Nanobody edits against a cyanobacterial Uma2 family endonuclease

The nanobody covered a stretch of strand and loop in the C-terminal half of the target, a Uma2 family endonuclease from Cyanobacteriota. This surface mixed acidic side chains with hydrophobic ones and offered exposed backbone for hydrogen bonding. All structures and effects on binding described here were computed by a model, and none was measured.

Target sequence: MRAARLRRSPRYFGELVPDLVVEIKSQSDRIKPIVKKINKFIQLGAQVGILIDPDEETVTVYRPEGELIVLENEDILTIPELFPGWELPIYELWPPIFTEAETQA

Starting nanobody (VHH): DVQLVESGGGLVHPGGSLRLSCAASGRTSSIYAMGWFRQAPGKDREFVAAISRSTGSTYYADSVQGRFTISRDNDKNSVYLQMNSLKPEDTAVYYCAALTGGFLSREPRRYNYWGRGTQVTVSS

Predicted starting complex, target first:
Amino acid sequence: MRAARLRRSPRYFGELVPDLVVEIKSQSDRIKPIVKKINKFIQLGAQVGILIDPDEETVTVYRPEGELIVLENEDILTIPELFPGWELPIYELWPPIFTEAETQA
Amino acid sequence: DVQLVESGGGLVHPGGSLRLSCAASGRTSSIYAMGWFRQAPGKDREFVAAISRSTGSTYYADSVQGRFTISRDNDKNSVYLQMNSLKPEDTAVYYCAALTGGFLSREPRRYNYWGRGTQVTVSS
Repeated sequence: MRAARLRRSPRYFGELVPDLVVEIKSQSDRIKPIVKKINKFIQLGAQVGILIDPDEETVTVYRPEGELIVLENEDILTIPELFPGWELPIYELWPPIFTEAETQA
Repeated sequence: DVQLVESGGGLVHPGGSLRLSCAASGRTSSIYAMGWFRQAPGKDREFVAAISRSTGSTYYADSVQGRFTISRDNDKNSVYLQMNSLKPEDTAVYYCAALTGGFLSREPRRYNYWGRGTQVTVSS
């Protein structure tokens, strides 16, 4: 998911857009250009846009209709439009967790 | 726009069982998920269990995993919480909650609608 982004073939003819756009914000990235890019894909017909921000530990969900949804560690991401039944707890997205009882030294 | 009514609370001895029910009415088509939270005296409201209305996927707090089972009846716009092996620390007011966003959550502040609650008391 971190590097996974549905990409259209280079040099599209017409209105070919992916169903899902996923962007991962690095520490050096400016957020405004990323948001503008996601909104452009939504405007062109993408069903869902996902912005993952590891520094803030948030996931923002963009849809053509409806309000912006900012998910935090206590939330569970779902994308029923594309992946029915799939669920992802937000806290599982971040680097290895050493506080879990199941982690062995 | 959505009303939630809990029932099934009561007094039970440790190791006993109770089944809570929550019926939703009003604009129920907007509900994405329903769940149960509980609040013991002097404590914050805490997550117990949630279920997706569309997929039936379930999610539980660690403290109740294996003892409690959440289920749904979409035709009756209802959810249920089967509580087995009850312990004194399960004593609380149990609240039904509904979430209209396109996600599930363990955070009570995410839930849009709340019932009035039903008391569960586990005592010898």

Numbering runs sequentially along each chain, with no antibody scheme. Each candidate was made from, and compared with, the template, meaning the best design up to that point.

At the start, the nanobody's CDR3 lay along target residues 69 to 78. Its Gly102, Leu104 and Arg106 formed hydrogen bonds through their backbones, Phe103 rested on a hydrophobic patch, and Ser105 and Arg110 engaged the target's Asp75. Tyr32 in CDR1 and Thr55, Ser57 and Tyr59 in CDR2 made the remaining contacts.

S52R+G102D+R106F lowered predicted affinity. The nanobody adopted a different pose, in which Arg52 in CDR2 left the vicinity of the target's Glu87 and formed salt bridges with Glu72, Glu74 and Asp75. In CDR3, the backbone hydrogen bonds from position 102 to target Thr78 and from position 106 to Glu74 were lost, and Phe106 lay against Leu68 and Val70. The new charge pairs apparently did not make up for the original arrangement.

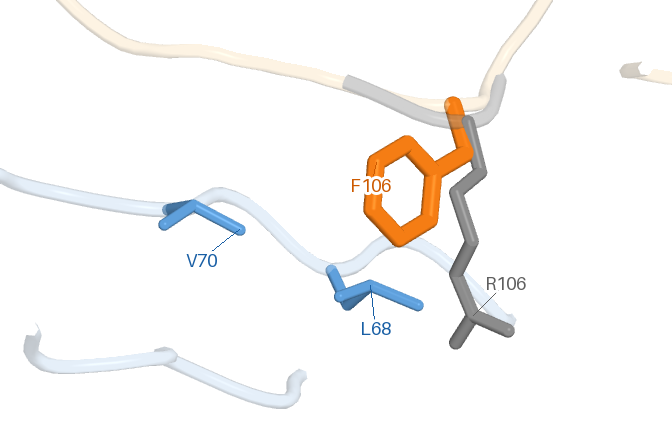
R106F near Leu68 and Val70, with the old binder laid onto the new pose, the old side chain gray, the new one orange and target residues blue. The close-ups each come from a single predicted structure, whose polar contacts are dashed; the description keeps to bonds found in a majority of the models.

F103N+S105F was predicted to impair binding severely, and the model could not place the nanobody reliably. Phe103 had covered the target's Ile69, Leu71 and Asp75, while Ser105 had hydrogen-bonded to Asp75 and the Glu74 backbone. Asparagine offers little hydrophobic surface and phenylalanine has no hydroxyl, so either edit could have been responsible.

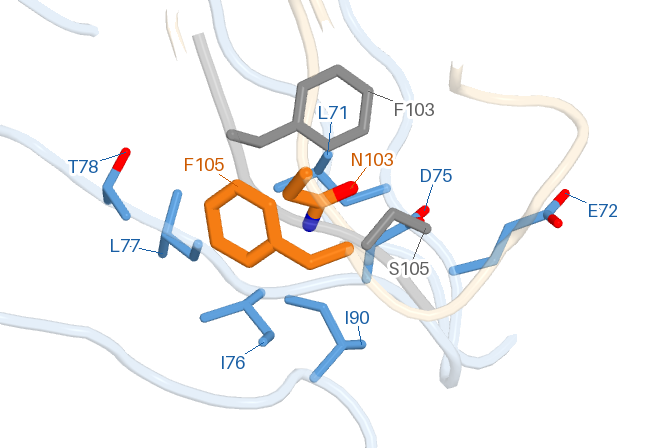
F103N+S105F laid onto the template's pose, near target Leu71, Asp75 and Ile76.

With Y59D+F103W+R110P, the nanobody was far less likely to bind, by the model, and had no dependable pose. Tyr59 had leaned on the target's Ile76, and Arg110 in CDR3 had held Asp75 and the Val70 backbone. The edits added negative charge near an acidic surface, removed a salt bridge and enlarged the ring at 103, and their effects could not be separated.

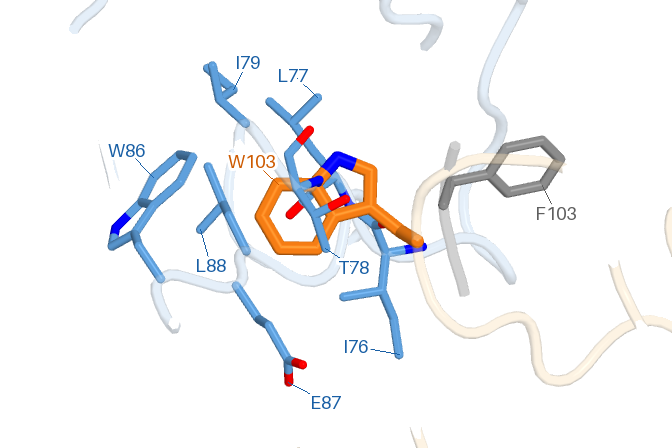
F103W laid onto the template's pose, near target Ile76, Thr78 and Trp86.

The predicted effect of Y32N+S52A+Y59F was strongly negative. No convincing complex emerged. Tyr32 had hydrogen-bonded to the target's Thr78, Ser52 had only grazed Glu87, and Tyr59 had contacted Ile76. The last two edits each removed just a hydroxyl, so losing the ring at 32 was a plausible, though unproven, cause.

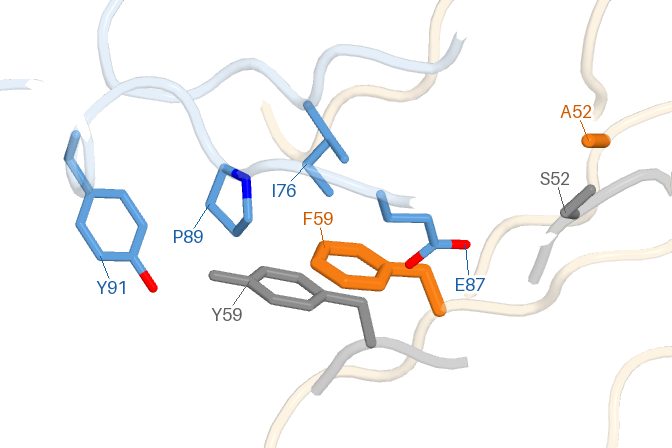
Y59F and S52A, with target Ile76, Glu87, Pro89 and Tyr91.

Y32R+Y59T gave much lower predicted affinity, again with an uncertain placement. It removed the aromatic side chains that had met the target's Thr78 and Ile76. A flexible arginine and a short threonine may have been unable to supply the same flat contact surfaces.

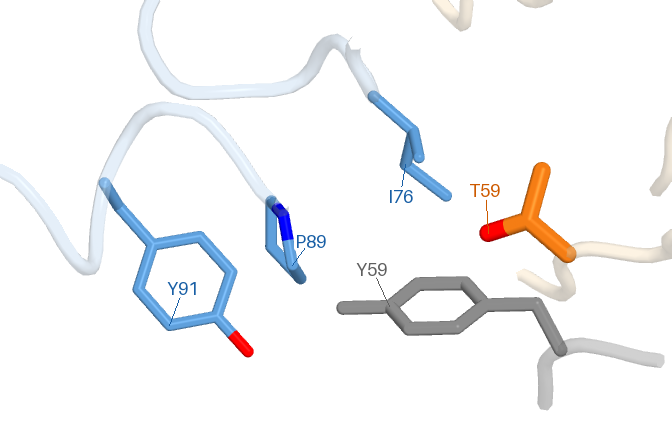
Y59T, with target Ile76, Pro89 and Tyr91.

R53L+R106F+E107A was predicted to improve binding and became the template. Phe106 kept the backbone hydrogen bond that arginine had made with the target's Glu74, and its ring also settled against Glu74, Ile76 and Tyr91. Ala107 sat against Glu74, which the former glutamate had scarcely reached. Added hydrophobic contact and one less acid beside Glu74 could both have helped. Position 53 in CDR2 had no consistent contact before or after. R106F had also been in the first candidate, but with other edits and in another pose.

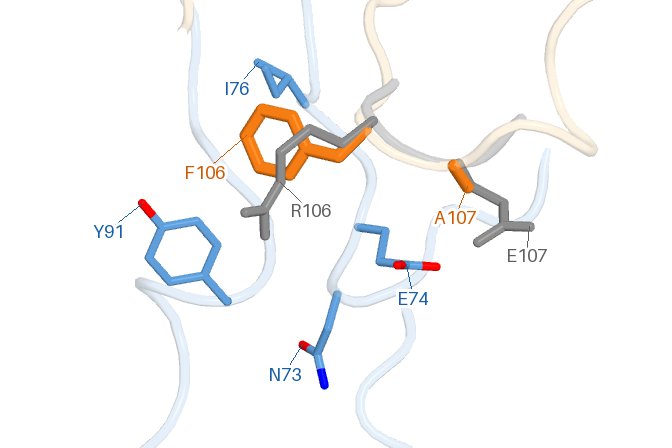
R106F+E107A, with target Glu74, Ile76 and Tyr91.

F103E+R110K made binding far less likely, by the model, which settled on no reliable pose. Glutamate replaced the ring that had covered the target's Ile69 and Leu71, and would have brought a like charge close to Asp75. Lysine preserved the positive charge that Arg110 had paired with Asp75, which made F103E the more likely cause on chemical grounds.

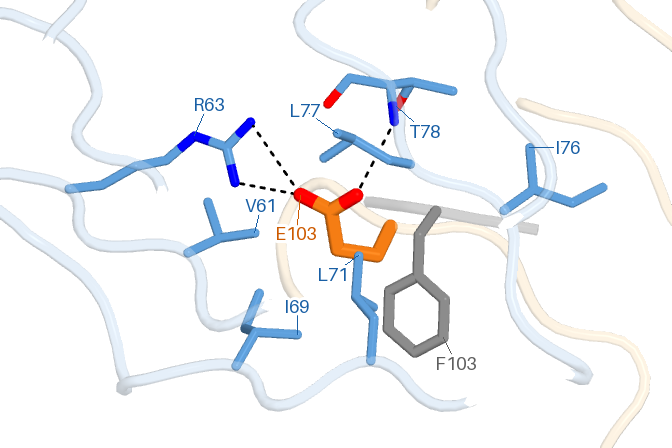
F103E, with target Ile69, Leu71 and Ile76.

Predicted affinity was higher with G102D+L104I, and both edits were carried forward. Ile104 retained leucine's backbone hydrogen bond and side-chain contact with the target's Ile76, though not its contact with Glu87. Asp102 lost glycine's backbone hydrogen bond to Thr78 and only brushed that residue and Arg63. These contacts did not explain the gain. A β-branched isoleucine may have steadied the extended CDR3 backbone, or the aspartate may have felt the charge of Arg63.

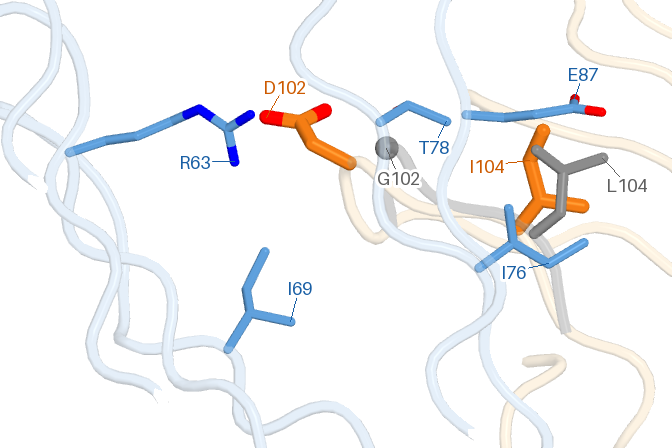
G102D+L104I, with target Arg63, Ile76, Thr78 and Glu87.

D102E+I104V had a negative predicted effect. The longer Glu102 reached the target's Arg63 and formed a salt bridge, while Val104 kept the same kinds of contact with Ile76 as isoleucine had. The contacts alone would not have suggested a decline. Valine's smaller hydrophobic surface or glutamate's extra flexibility may have outweighed the new charge pair.

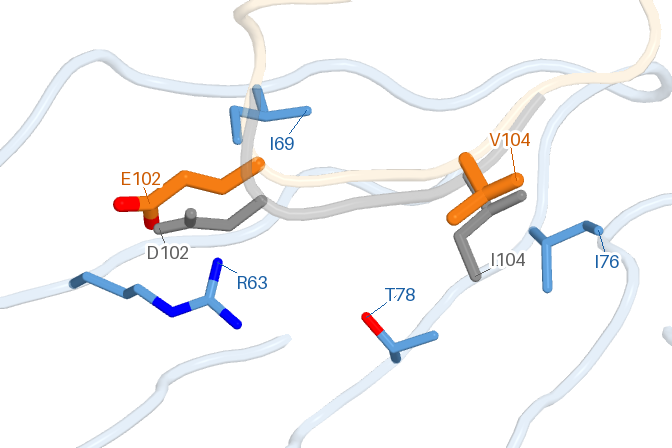
D102E+I104V, with target Arg63, Ile76 and Thr78.

For F103K+R109H, predicted affinity fell sharply and no trustworthy pose remained. In the template, Arg109 in CDR3 had formed a salt bridge with the target's Glu72, which a mostly neutral histidine would be unlikely to sustain. Lysine at 103 complemented the nearby Asp75 in charge but probably covered Ile69 and Leu71 poorly.

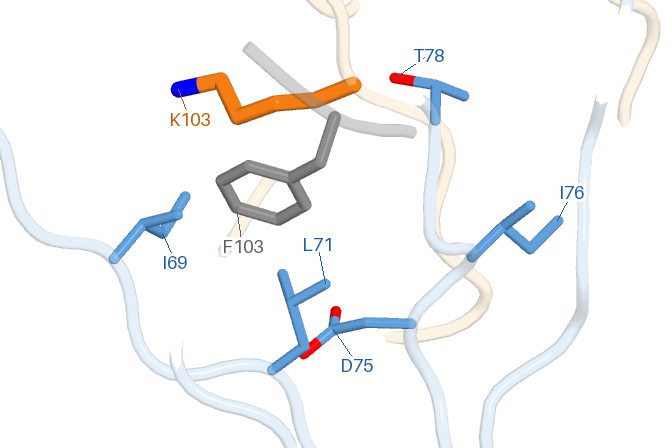
F103K, with target Ile69, Leu71 and Asp75.

T58A+L99N+R110K was predicted to impair binding greatly. Neither position 58 in CDR2 nor 99 in CDR3 had a lasting target contact, before or after. Lys110 preserved arginine's links to the target's Val70 backbone and Asp75 and added a salt bridge with Glu72. The nanobody's Asp102 and Arg109 also gained salt bridges, with Arg63 and Glu74 respectively. However, Phe103 and Ser105 lost their close fit against Asp75, and Ser105 lost its hydrogen bond to the Glu74 backbone. The loop may have been disturbed by lysine or by the loss of Leu99 as an internal support.

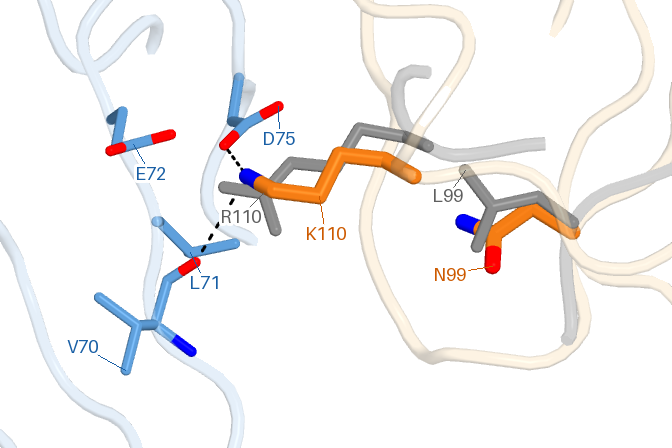
R110K and L99N, with target Val70, Glu72 and Asp75.

Y32F+S52R+T100V made the nanobody more likely to bind, by the model, and became the template. Phe32 exchanged tyrosine's hydrogen bond to the target's Thr78 for nonpolar contact with it. Where serine had made no stable contact, Arg52 lay against Thr78, hydrogen-bonded to the Pro84 backbone and formed a salt bridge with Glu87. Position 100 in CDR3 stayed out of regular contact. Arg52 offered the clearest explanation, although it was not tested alone and had reached different acids in the first candidate. In this template, the nanobody's Asp102 also contacted Pro80, paired with Arg63 and had a backbone hydrogen bond to Thr78, despite lying near the like-charged Glu81.

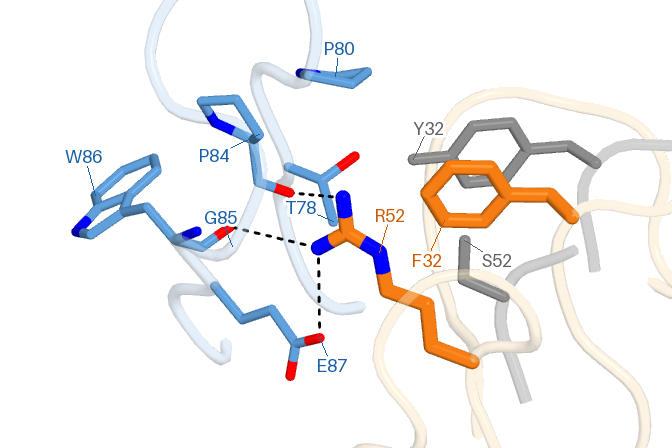
S52R+Y32F, with target Thr78, Pro84 and Glu87.

R52Y+D102E+R109W led to far lower predicted affinity. Tyr52 hydrogen-bonded to the target's Thr78 and touched Pro80, but gave up arginine's links to Pro84 and Glu87. Glu102 stayed against Arg63 without a salt bridge, and Trp109 rested on Glu74 instead of pairing with Glu72. The pose shifted, separating the nanobody's Phe32, Ser57 and Tyr59 from Thr78, Glu87 and Ile76, respectively. The lost charge pairs may have been holding it in register.

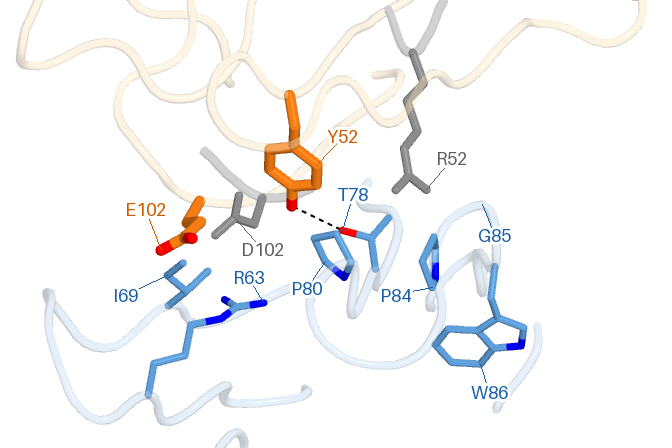
R52Y+D102E, with target Arg63, Thr78, Pro80 and Pro84.

A large negative effect was predicted for F32M+I104T+R110F, whose position on the target was unresolved. The edits removed the ring beside the target's Thr78, put a polar group where Ile104 had met Ile76 and Glu87, and eliminated the charge that paired with Asp75. Any of these could have contributed.

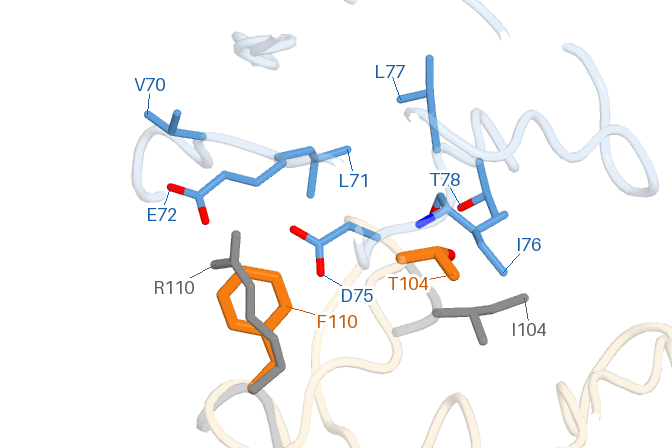
I104T and R110F laid onto the template's pose, near target Val70, Asp75 and Ile76.

R52E+Y59R+D102G left the nanobody much less likely to bind, by the model. Glu52 faced the target's Glu87 with a like charge where arginine had formed a salt bridge. Arg59 kept tyrosine's contact with Ile76 and replaced its hydrogen bond to Glu87 with a salt bridge. Gly102 retained the backbone bond to Thr78 but lost Arg63 and Pro80, and the nanobody's Phe32 slid from Thr78 to Pro80. Supplying positive charge from position 59 apparently could not offset these changes.

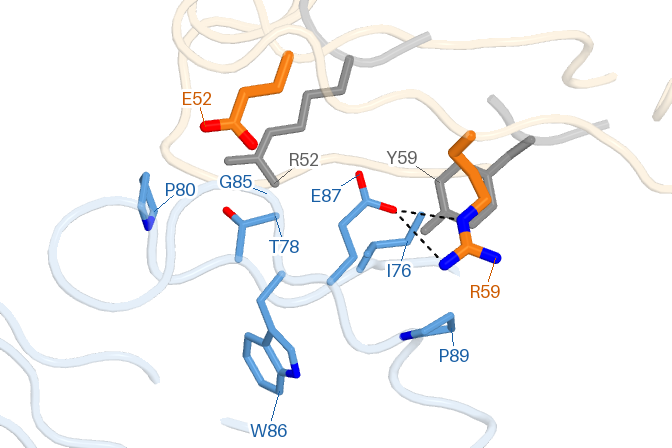
R52E+Y59R, with target Ile76, Thr78 and Glu87.

Predicted affinity dropped steeply with F32L+F106K+R109K. Leu32 no longer held contact with the target's Thr78. Lys106 kept the backbone bond to Glu74 but lost the ring's contacts with Glu74, Ile76 and Tyr91, and Lys109 fell short of a salt bridge with Glu72. The unedited Arg52 also let go of Pro84 and Glu87. Extra positive charge seemed a poor substitute for aromatic packing, even on this acidic surface.

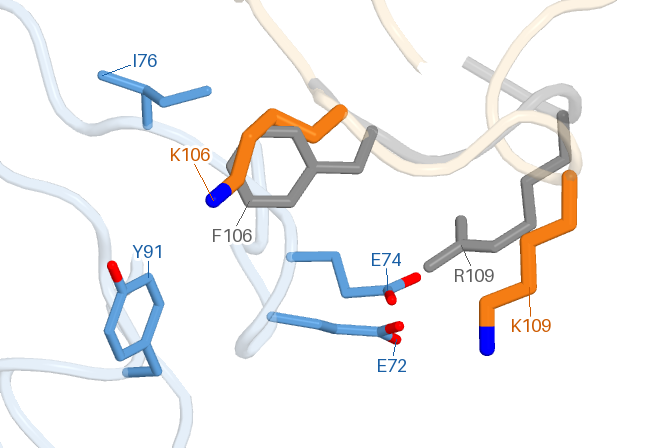
F106K+R109K, with target Glu72, Glu74, Ile76 and Tyr91.

D102S+F103Q+S105N was predicted to weaken binding drastically, and the model found no credible pose. Serine removed the charge that had paired with the target's Arg63, and glutamine replaced the ring over Ile69 and Leu71. Asparagine can form hydrogen bonds, but may have been too large for the place Ser105 had occupied beside Glu74 and Asp75.

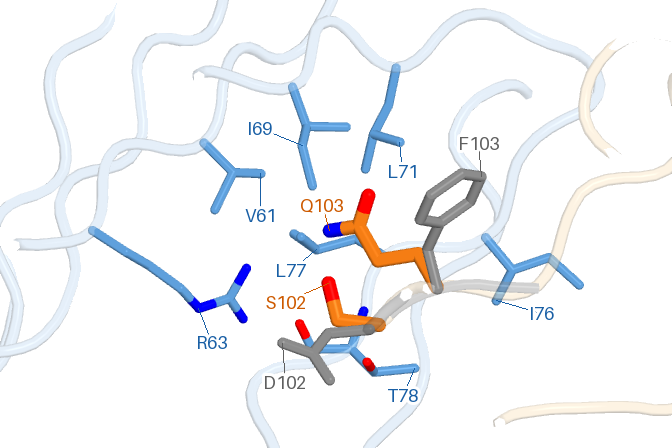
D102S+F103Q laid onto the template's pose, near target Arg63, Ile69 and Leu71.

T55V+S105Y+A107L had a strongly negative predicted effect, with no well-defined complex. Thr55 had only skimmed the target's Pro84, Gly85 and Glu87, whereas Ser105 and Ala107 had sat directly against Asp75 and Glu74, respectively. Crowding by the larger tyrosine and leucine was a reasonable explanation, though neither was tested alone.

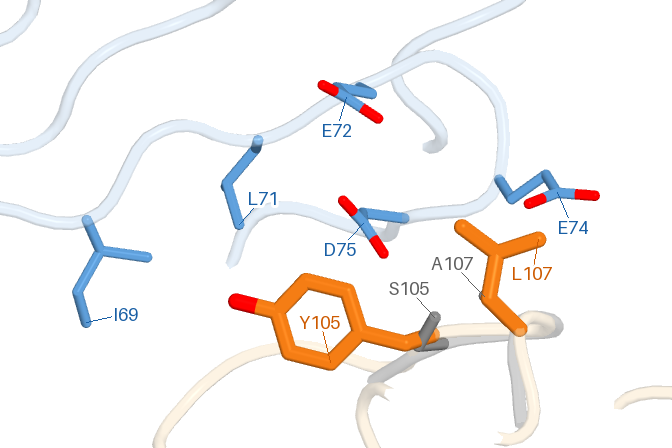
S105Y+A107L laid onto the template's pose, near target Glu72, Glu74 and Asp75.

The best design overall carried Y32F+S52R+R53L+T100V+G102D+L104I+R106F+E107A. Its predicted affinity was much higher than that of the starting nanobody, and the model was confident of its interface.

Final nanobody: DVQLVESGGGLVHPGGSLRLSCAASGRTSSIFAMGWFRQAPGKDREFVAAIRLSTGSTYYADSVQGRFTISRDNDKNSVYLQMNSLKPEDTAVYYCAALVGDFISFAPRRYNYWGRGTQVTVSS

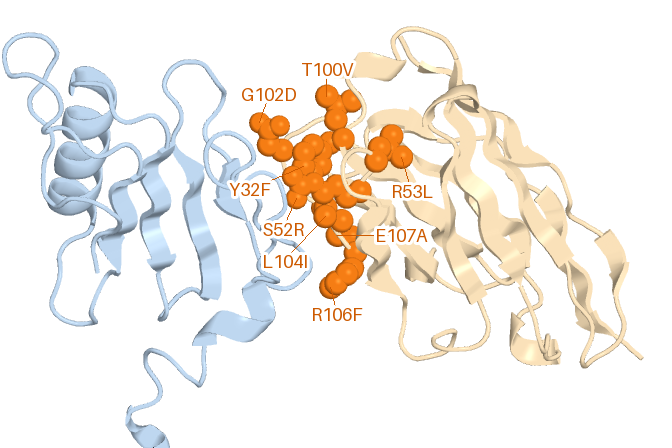
The final complex, with the target pale blue, the nanobody pale orange and the side chains that differ from the start shown as orange spheres.

The predictions favored a binder whose CDR3 backbone paired with the target's Ile76 and Glu74 from positions 104 and 106, with hydrophobic side chains around those bonds. Phe103 covered target Ile69 and Leu71, Ile104 met Ile76, and Phe106 reached Ile76 and Tyr91. Small residues were preferred at 105 and 107, with serine hydrogen-bonding to target Asp75 and alanine fitting against Glu74. Outside CDR3, the favored designs kept aromatic rings at 32 and 59, against target Thr78 and Ile76.

The model also favored charges in particular places: Arg52 opposite target Glu87, Arg109 opposite Glu72, Arg110 opposite Asp75, and Asp102 beside Arg63. Because edits came in groups, these preferences remained inferences. On that basis, the changes to avoid were replacing Phe103, enlarging Ser105, removing the rings at 32, 59 or 106, putting an acid opposite target Glu87, and gaining salt bridges at the expense of the close CDR3 fit.